Reading a nanobody interface with glyoxalase

The target is a glyoxalase from Sphingomonadales.

Target sequence: MALVRPFLPAKDFAQSRAFYEAIGFILVYADADLAIYDYEGAGILLQNYYVEDWAGNSMLQLFVRDLDDWWQRTATLAERFGVRLPTAPEMKPWGLRVGMLVDPAGVLWHVCENVPASD

Starting nanobody, numbered sequentially along the chain: QVQLVESGGGLVQAGGSLRLSCAASGSISGLALMGWYRQAPGKQRELVAAINDKGSIDYGDFVKGRFTISRGNAKNTVYLQMNSLSVEDTAVYYCAAVVSRDIGNFELYWGQGTQVTVSS

This is the structural model for those sequences.
């Protein structure tokens, strides 16, 4: 079975680490150059390394079981980390509820919940 | 397969101290990190403390010097000394262990949790 684990940039490594911990990612490993986090089997590798063009054009999608519950963890992110105000979840025509947030390095996240098809 | 056995939880008065222990056993070759998370009712699980195989330590922001993580000589046991406890520290405390199988391939294991209750 194949897995994809993205390497993500960090402009301020400690700040980016705190951001992912605040939204519920679980620390797997850390040293001065790399922090690996897990969210229910989905892994990321946060690098203490930053290239603006790479960071600014990065997008990721995270599926969660209960987006309204999950979204509560975003309430203080803008104030704590100086990131853009998260965009509250909206239903999309293709059956996903999607909220948007940007991490401290500029990586865009779509946090999603599958909405069961009615009938 | 990794088993984590926690102990040391219980009831304590505010201002008091507790010491938690966690021992890992099983397929622990490659044990890279051990630590503690906690979860209070209605809240998400949050990092309390972690120590990696090189001795590097991370604490959650709320710890503010009150808790200390340490590791036994065999590196398969971790301890959490919790001082100056307050009612906000009431939670189930979970031991966590990370085993490295390959570069970038980690497995995360949890203990059963131990209840810590701080009375005012």
């Amino acid at each position: 079975m194949a897995l994809v684990r993205p390497f993500l940039p960090a402009k301020d490594f400690a700040q980016s680490r705190a951001f992912y911990e605040a939204i519920g990612f679980i620390l797997v490993y850390a040293d001065a150059d790399l922090a690996i986090y897990d969210y229910e089997g989905a892994g990321i590798l946060l690098q203490n390394y930053y290239v603006e063009d790479w960071a600014g054009n990065s997008m990721l999608q995270l599926f969660v079981r209960d987006l309204d519950d999950w979204w509560q963890r975003t309430a203080t992110l803008a104030e704590r980390f100086g990131v853009r105000l998260p965009t509250a979840p909206e239903m999309k025509p293709w059956g996903l509820r999607v909220g948007m947030l940007v991490d401290p390095a500029g990586v865009l996240w779509h946090v999603c919940e599958n909405v069961p098809a009615s009938d | 397969q990794v088993q984590l056995v926690e102990s040391g939880g219980g009831l304590v008065q505010a201002g008091g101290s507790l010491r938690l222990s966690c021992a890992a056993s099983g397929s622990i070759s490659g044990l890279a990190l051990m630590g503690w998370y906690r979860q209070a009712p209605g809240k998400q699980r949050e990092l309390v403390a972690a120590i990696n195989d090189k001795g590097s330590i991370d604490y959650g922001d709320f710890v503010k010097g009150r808790f200390t993580i340490s590791r036994g000589n065999a590196k398969n046991t971790v301890y959490l000394q919790m001082n100056s406890l307050s009612v906000e520290d009431t939670a189930v405390y979970y031991c966590a262990a990370v085993v490295s199988r390959d570069i970038g391939n980690f497995e995360l294991y949890w203990g059963q949790g131990t209840q810590v209750t701080v009375s005012s």

Every structure and binding outcome here comes from computed models of the complex, and none has been measured.

The first candidate carries p.Lys54Phe in CDR2 and p.Gly104Asp in CDR3, and their predicted effect is to weaken binding. In the parent, meaning the best design so far, Lys54 hydrogen bonds to target Tyr29, and the Gly104 backbone to target Arg5. Phenylalanine cannot make lysine's hydrogen bond, and aspartate restricts a backbone that glycine leaves flexible. Either could matter, but the candidate cannot be placed reliably on the target, so the starting design remains the parent.

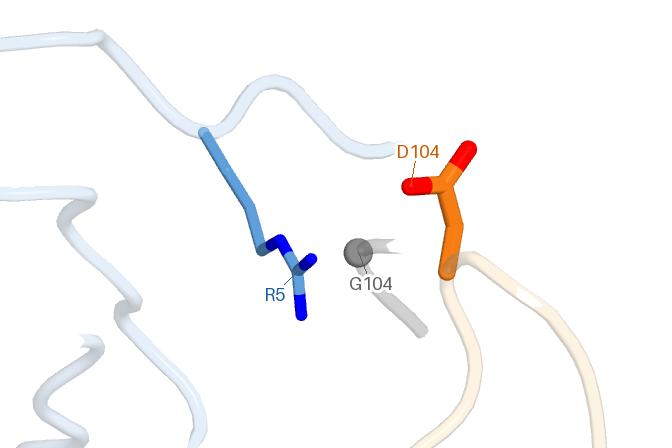
The p.Gly104Asp mutation beside target Arg5, with the old side chain in gray, the new one in orange and target residues in blue. Dashes in these pictures mark polar contacts in a single prediction; some don't hold up in repeat predictions, and the text doesn't count them.

A first look at p.Asp58Glu in CDR2 with p.Phe106Ile in CDR3 suggests they hurt predicted binding. The parent's Asp58 forms a salt bridge with target Arg17 and rests against target Leu27, while its Phe106 covers target Val28, Tyr29 and Ile36. Glutamate holds the same charge farther out, and isoleucine lacks a broad ring. Shape may therefore be the problem, though there is no dependable model of the new contacts.

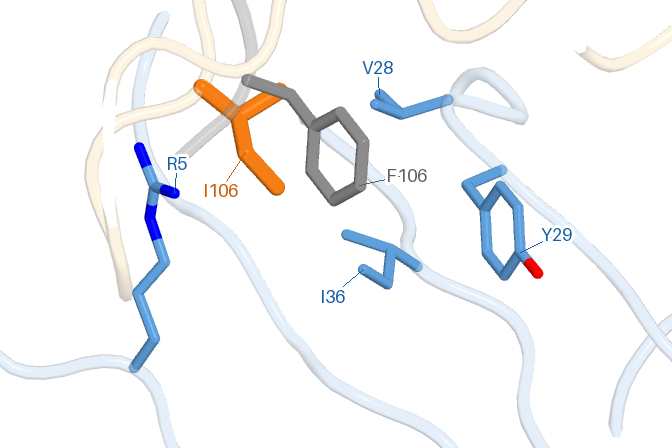
The p.Phe106Ile mutation with target Arg5, Val28, Tyr29 and Ile36.

Upon pairing p.Gly104Asp with p.Leu108Val, both in CDR3, the complex is predicted to form less readily. The parent's Leu108 lies against target Ile26, which a shorter valine might struggle to reach. Aspartate looks like a natural partner for target Arg5, but the existing bond there uses the binder's backbone and needs no charged side chain. No trustworthy pose emerges to separate the two effects.

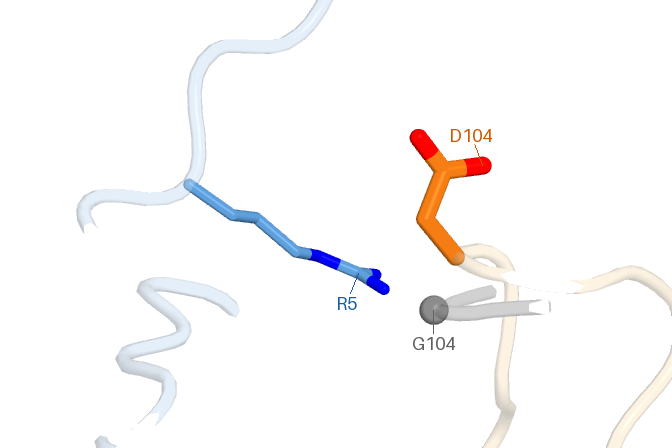
The p.Gly104Asp mutation near target Arg5, with the candidate laid onto the parent's pose.

With p.Leu33Asp in CDR1 and p.Leu108Arg in CDR3, modelled binding weakens. Both leucines meet hydrophobic side chains in the parent, Leu33 touching target Leu27 and Leu108 touching target Ile26. The candidate's position is uncertain, but a plausible cost is that charged groups must shed water to sit on such a greasy surface.

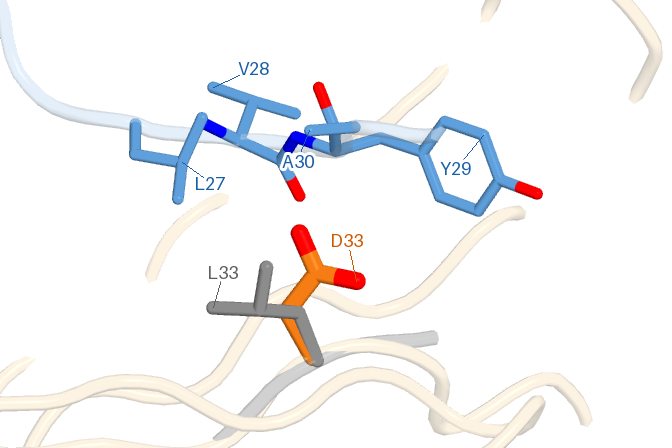
The p.Leu33Asp mutation overlaid on the parent's pose, with target Leu27, Val28, Tyr29 and Ala30.

What p.Asn52Val in CDR2 and p.Val98Ile in CDR3 do to predicted binding is weaken it. The parent's Asn52 hydrogen bonds to the backbone of target Ala30, and its Val98 nestles against target Val28. A valine side chain cannot hydrogen bond, and isoleucine may crowd a spot that suits valine. Both ideas are inferences, since the candidate finds no convincing fit.

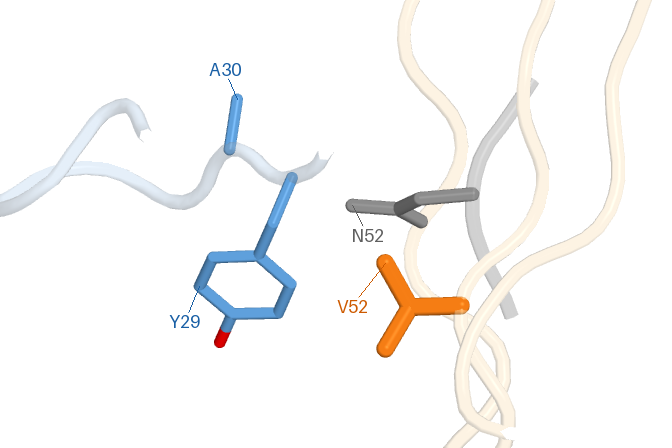
The p.Asn52Val mutation beside target Tyr29 and Ala30.

On a quick pass, p.Ala32Thr in CDR1 with p.Val98Leu seems to hurt computed binding. In the parent, binder Ala32 only grazes target Tyr29, while Val98 sits on target Val28. Both mutations add bulk beside the same target strand, where room may be limited, but the model is too uncertain to show a clash.

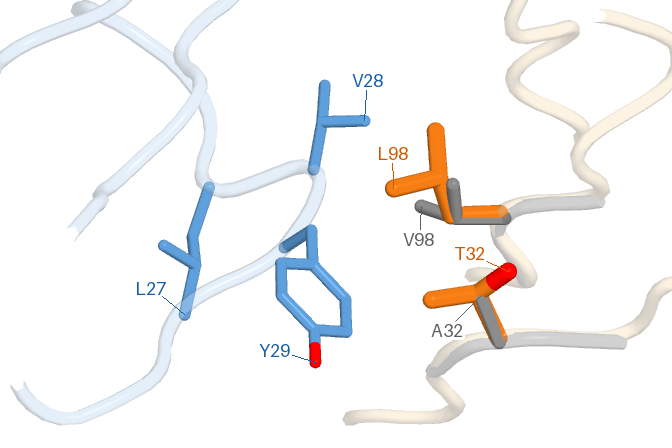
The p.Val98Leu and p.Ala32Thr mutations superimposed on the parent's pose, with target Leu27, Val28 and Tyr29.

Upon p.Asn52Tyr and p.Val98Ile, the complex is expected to form less readily. Tyrosine can hydrogen bond, but its hydroxyl lies well beyond the reach of the asparagine amide, so it may miss the backbone of target Ala30. The new contacts are unresolved. Isoleucine again replaces the valine facing target Val28 alongside another mutation, so its own effect remains unknown.

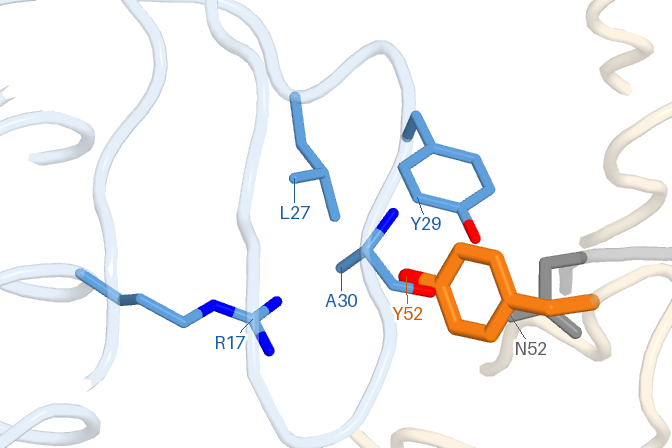
The p.Asn52Tyr mutation with target Arg17, Leu27, Tyr29 and Ala30.

With p.Val98Trp and p.Phe106Tyr, predicted binding weakens. Both of these CDR3 positions touch target Val28 in the parent. Tryptophan is a drastic enlargement, whereas tyrosine adds only a hydroxyl, so crowding at position 98 is a reasonable suspicion. Without a reliable pose, the contacts cannot confirm it.

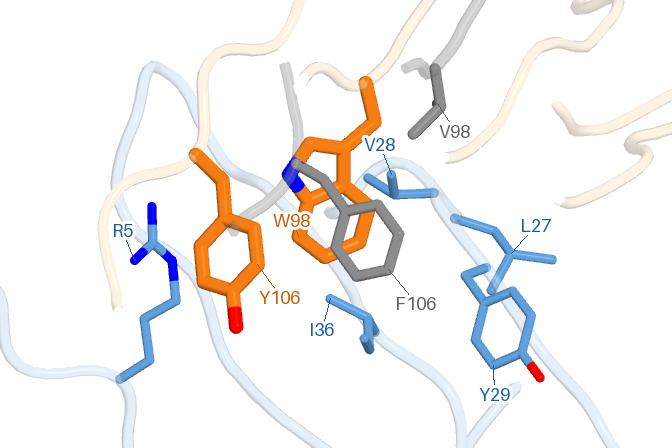
The p.Phe106Tyr and p.Val98Trp mutations with target Arg5, Leu27, Val28, Tyr29 and Ile36.

The expected effect of p.Leu33Ile in CDR1 and p.Asp53Ile in CDR2 is to weaken binding. The parent's Leu33 leans on target Leu27, and its Asp53 just brushes target Tyr29. Isoleucine branches closer to the backbone than leucine, which could disturb the fit, and at position 53 it removes a polar group. Where this candidate would sit is unclear, and the starting design is still the parent.

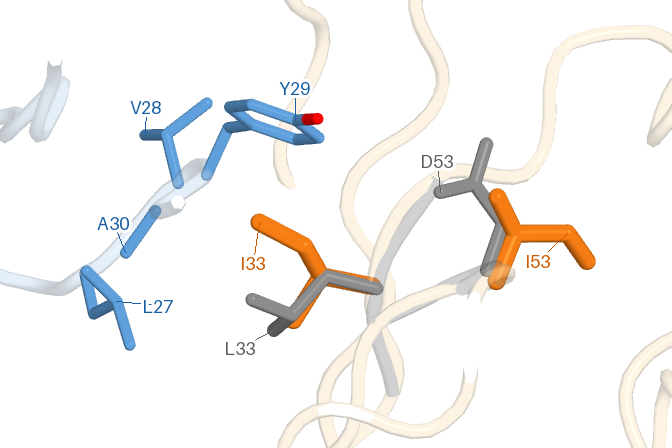
The p.Leu33Ile and p.Asp53Ile mutations laid onto the parent's pose, with target Leu27, Val28, Tyr29 and Ala30.

A first look at p.Ser56Tyr in CDR2 with p.Phe106Tyr suggests they help predicted binding. Ser56 has no consistent contact, whereas Tyr56 reaches target Asp31 and Ala32. At binder position 106, the ring goes from covering target Val28, Tyr29 and Ile36 to touching only Val28. The benefit plausibly comes from the new aromatic surface at position 56, although neither mutation is tested alone. Both are carried forward in the new parent.

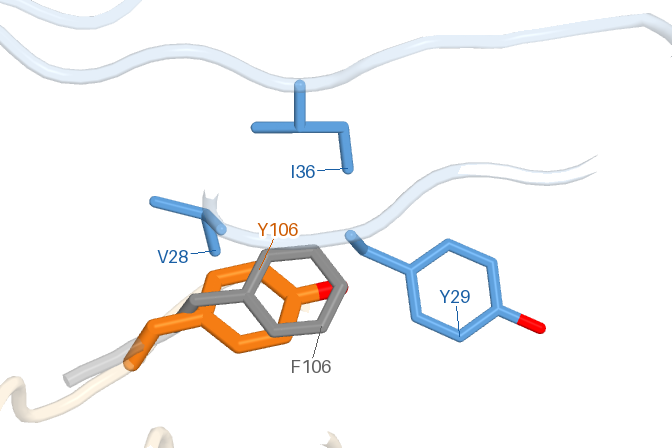
The p.Phe106Tyr mutation beside target Val28, Tyr29 and Ile36.

Upon adding p.Asp53Phe and p.Gly104Ala to this parent, the modelled complex forms less readily. Phe53 skims target Tyr29 just as aspartate does, and Ala104 keeps the backbone hydrogen bond to target Arg5. These unchanged contacts do not explain the decline, and neither mutation is kept.

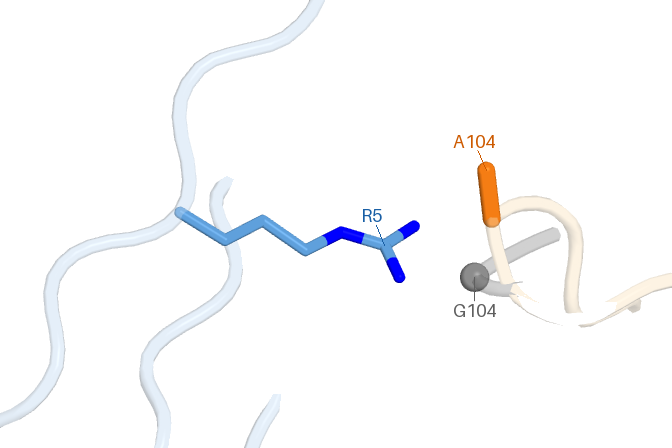
The p.Gly104Ala mutation next to target Arg5.

With p.Leu33Val and p.Asn52Gln, computed binding weakens. Shortening binder residue 33 moves its contact from target Leu27 to Val28. Gln52 keeps what asparagine does in this parent, lying against target Tyr29 and bonding to the backbone of target Ala30, and adds packing against that alanine. Losing Leu27 may outweigh the addition, or the more flexible glutamine may cost more to hold in place.

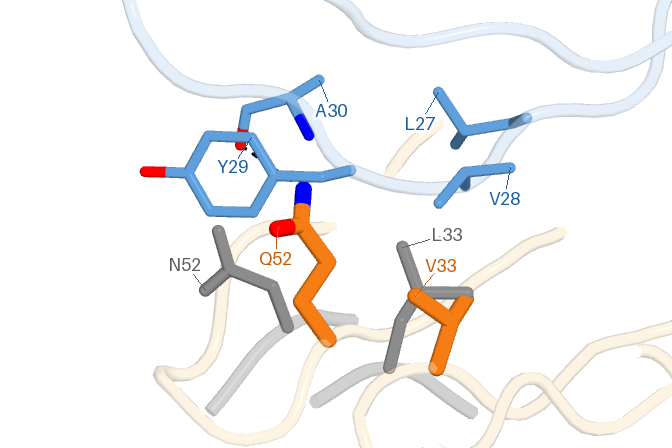
The p.Asn52Gln and p.Leu33Val mutations with target Leu27, Val28, Tyr29 and Ala30.

What p.Asp53Arg and p.Leu108Phe do to predicted binding is weaken it sharply. The first reverses a charge at the edge of target Tyr29, and the second puts a rigid ring where leucine meets target Ile26. Phenylalanine is still hydrophobic, so any harm it does probably comes from size or shape. No credible arrangement of the complex is available to apportion the loss.

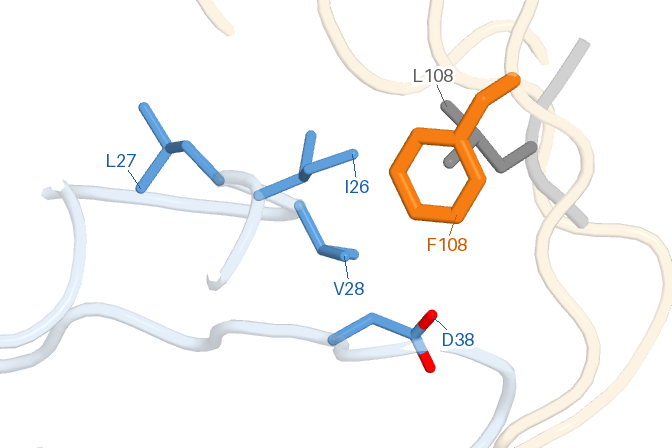
The p.Leu108Phe mutation with target Ile26, Leu27, Val28 and Asp38.

On a quick pass, p.Gly104Phe with p.Leu108Arg seems to hurt modelled binding. A bulky residue replaces the glycine whose backbone bonds to target Arg5, and a charge replaces the leucine on target Ile26. The loop may be distorted or its hydrophobic contact spoiled, but the placement is too doubtful to tell. The parent stays as it is.

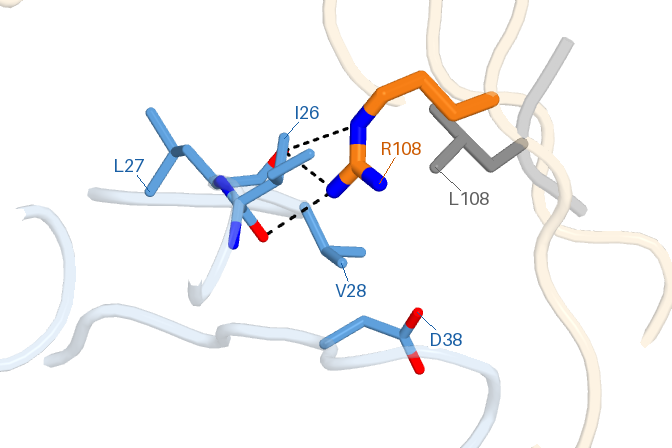
The p.Leu108Arg mutation near target Ile26, Leu27, Val28 and Asp38.

Upon p.Tyr56Phe in CDR2 and p.Ser100Met in CDR3, the complex is predicted to form much more readily. Phe56 stays on target Asp31 but gives up target Ala32. Met100 settles against target Tyr29, where serine has no lasting contact. Elsewhere, binder Ala32 now presses on that tyrosine, binder Asp53 hydrogen bonds to it, and binder Ile103 meets target Leu34.

Methionine's flexible, sulfur-containing side chain suits aromatic rings, and it may help all three loops gather around target Tyr29. The two mutations arrive together, however, so they share the credit, and both pass into the new parent.

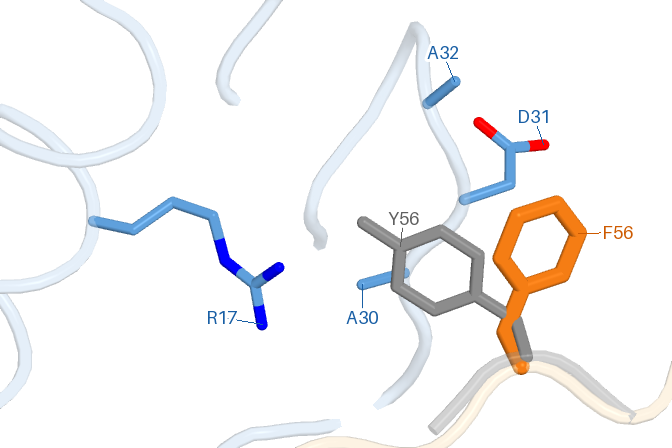
The p.Tyr56Phe mutation with target Arg17, Ala30, Asp31 and Ala32.

With p.Ile103Trp and p.Tyr106Phe, both in CDR3, predicted binding weakens greatly. The parent's Ile103 touches target Leu34 and Leu45, but Trp103 finds no stable partner. Tyr106 in this parent lies against target Arg5, Val28, Ile36 and Asp38 and hydrogen bonds to Asp38, whereas Phe106 retains only Val28 and Ile36.

Binder Met100 also leaves target Tyr29. New contacts from binder Leu33, Asn52 and Phe56 to target Val28, Tyr29 and Ala30, respectively, apparently do not compensate. The pattern suggests a poorly seated CDR3, which either mutation could cause, and neither is kept.

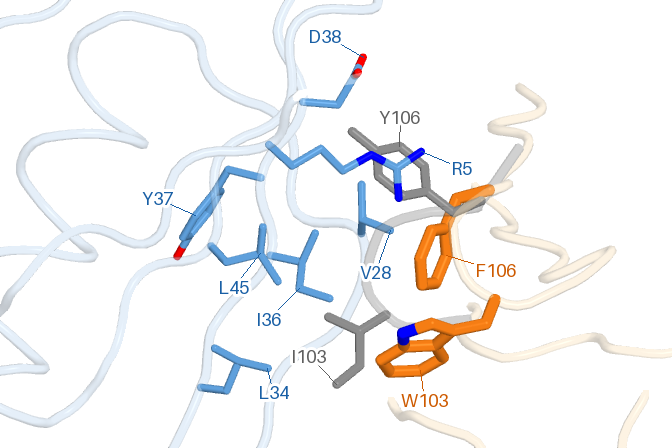
The p.Tyr106Phe and p.Ile103Trp mutations with target Arg5, Val28, Leu34, Ile36, Tyr37, Asp38 and Leu45.

The computed effect of p.Asn52Tyr and p.Lys54Gly, both in CDR2, is to weaken binding severely. The parent's Asn52 rests on target Tyr29 and bonds to the backbone of target Ala30, while its Lys54 now makes only glancing contact with Tyr29. Tyrosine may be too large for the asparagine's role, and glycine may loosen the loop, though no dependable pose supports either explanation.

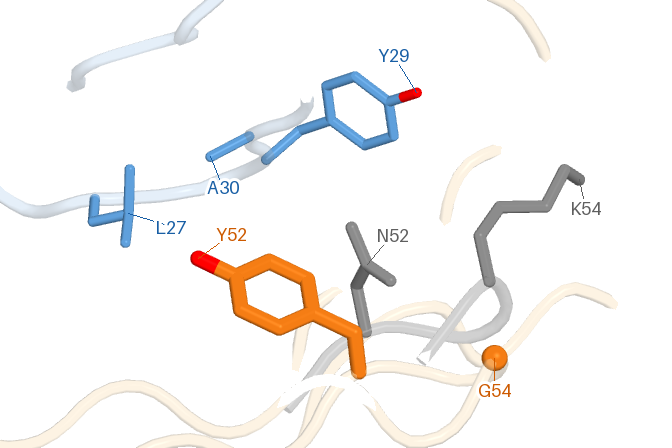
The p.Asn52Tyr and p.Lys54Gly mutations beside target Leu27, Tyr29 and Ala30.

The best design overall differs from the start by p.Ser56Phe, p.Ser100Met and p.Phe106Tyr. It is predicted to bind far better than the starting nanobody, with moderate confidence in the modelled interface.

Its sequence is: QVQLVESGGGLVQAGGSLRLSCAASGSISGLALMGWYRQAPGKQRELVAAINDKGFIDYGDFVKGRFTISRGNAKNTVYLQMNSLSVEDTAVYYCAAVVMRDIGNYELYWGQGTQVTVSS

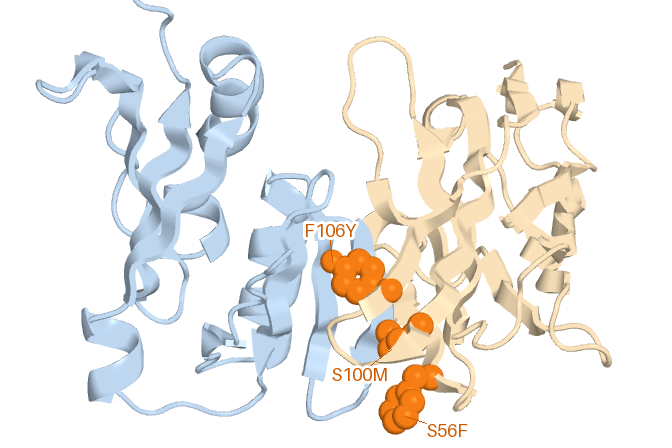
The whole final complex, with the target in pale blue, the binder in pale orange and side chains that differ from the start as orange spheres.

The predictions favor a binder that covers the target strand from Ile26 to Asp31 with well-fitted, largely hydrophobic side chains. Binder Leu108 and the framework residues Tyr37 and Trp110 meet target Ile26, while binder Leu33 and Val98 meet target Leu27 and Val28, respectively. Target Tyr29 is surrounded by binder Ala32, Asn52, Asp53 and Met100. The favored combination also has an aromatic ring at position 56 against target Asp31, isoleucine at 103 against target Leu34 and Leu45, and tyrosine at 106, which can both pack and hydrogen bond to target Asp38.

For polar contacts, the models favor keeping binder Asp58 opposite target Arg17, binder Asn52 and Tyr37 bonded to the target backbone, and the Gly104 backbone bonded to target Arg5. They disfavor candidates with charges at binder positions 33 or 108, larger residues at 52, 98, 103 or 104, or substitutes for Asp53. Even hydrophobic replacements for Leu33 and Leu108 appear only in poorer candidates. Because every candidate changes two residues, these preferences are firmer for the combinations than for any single mutation.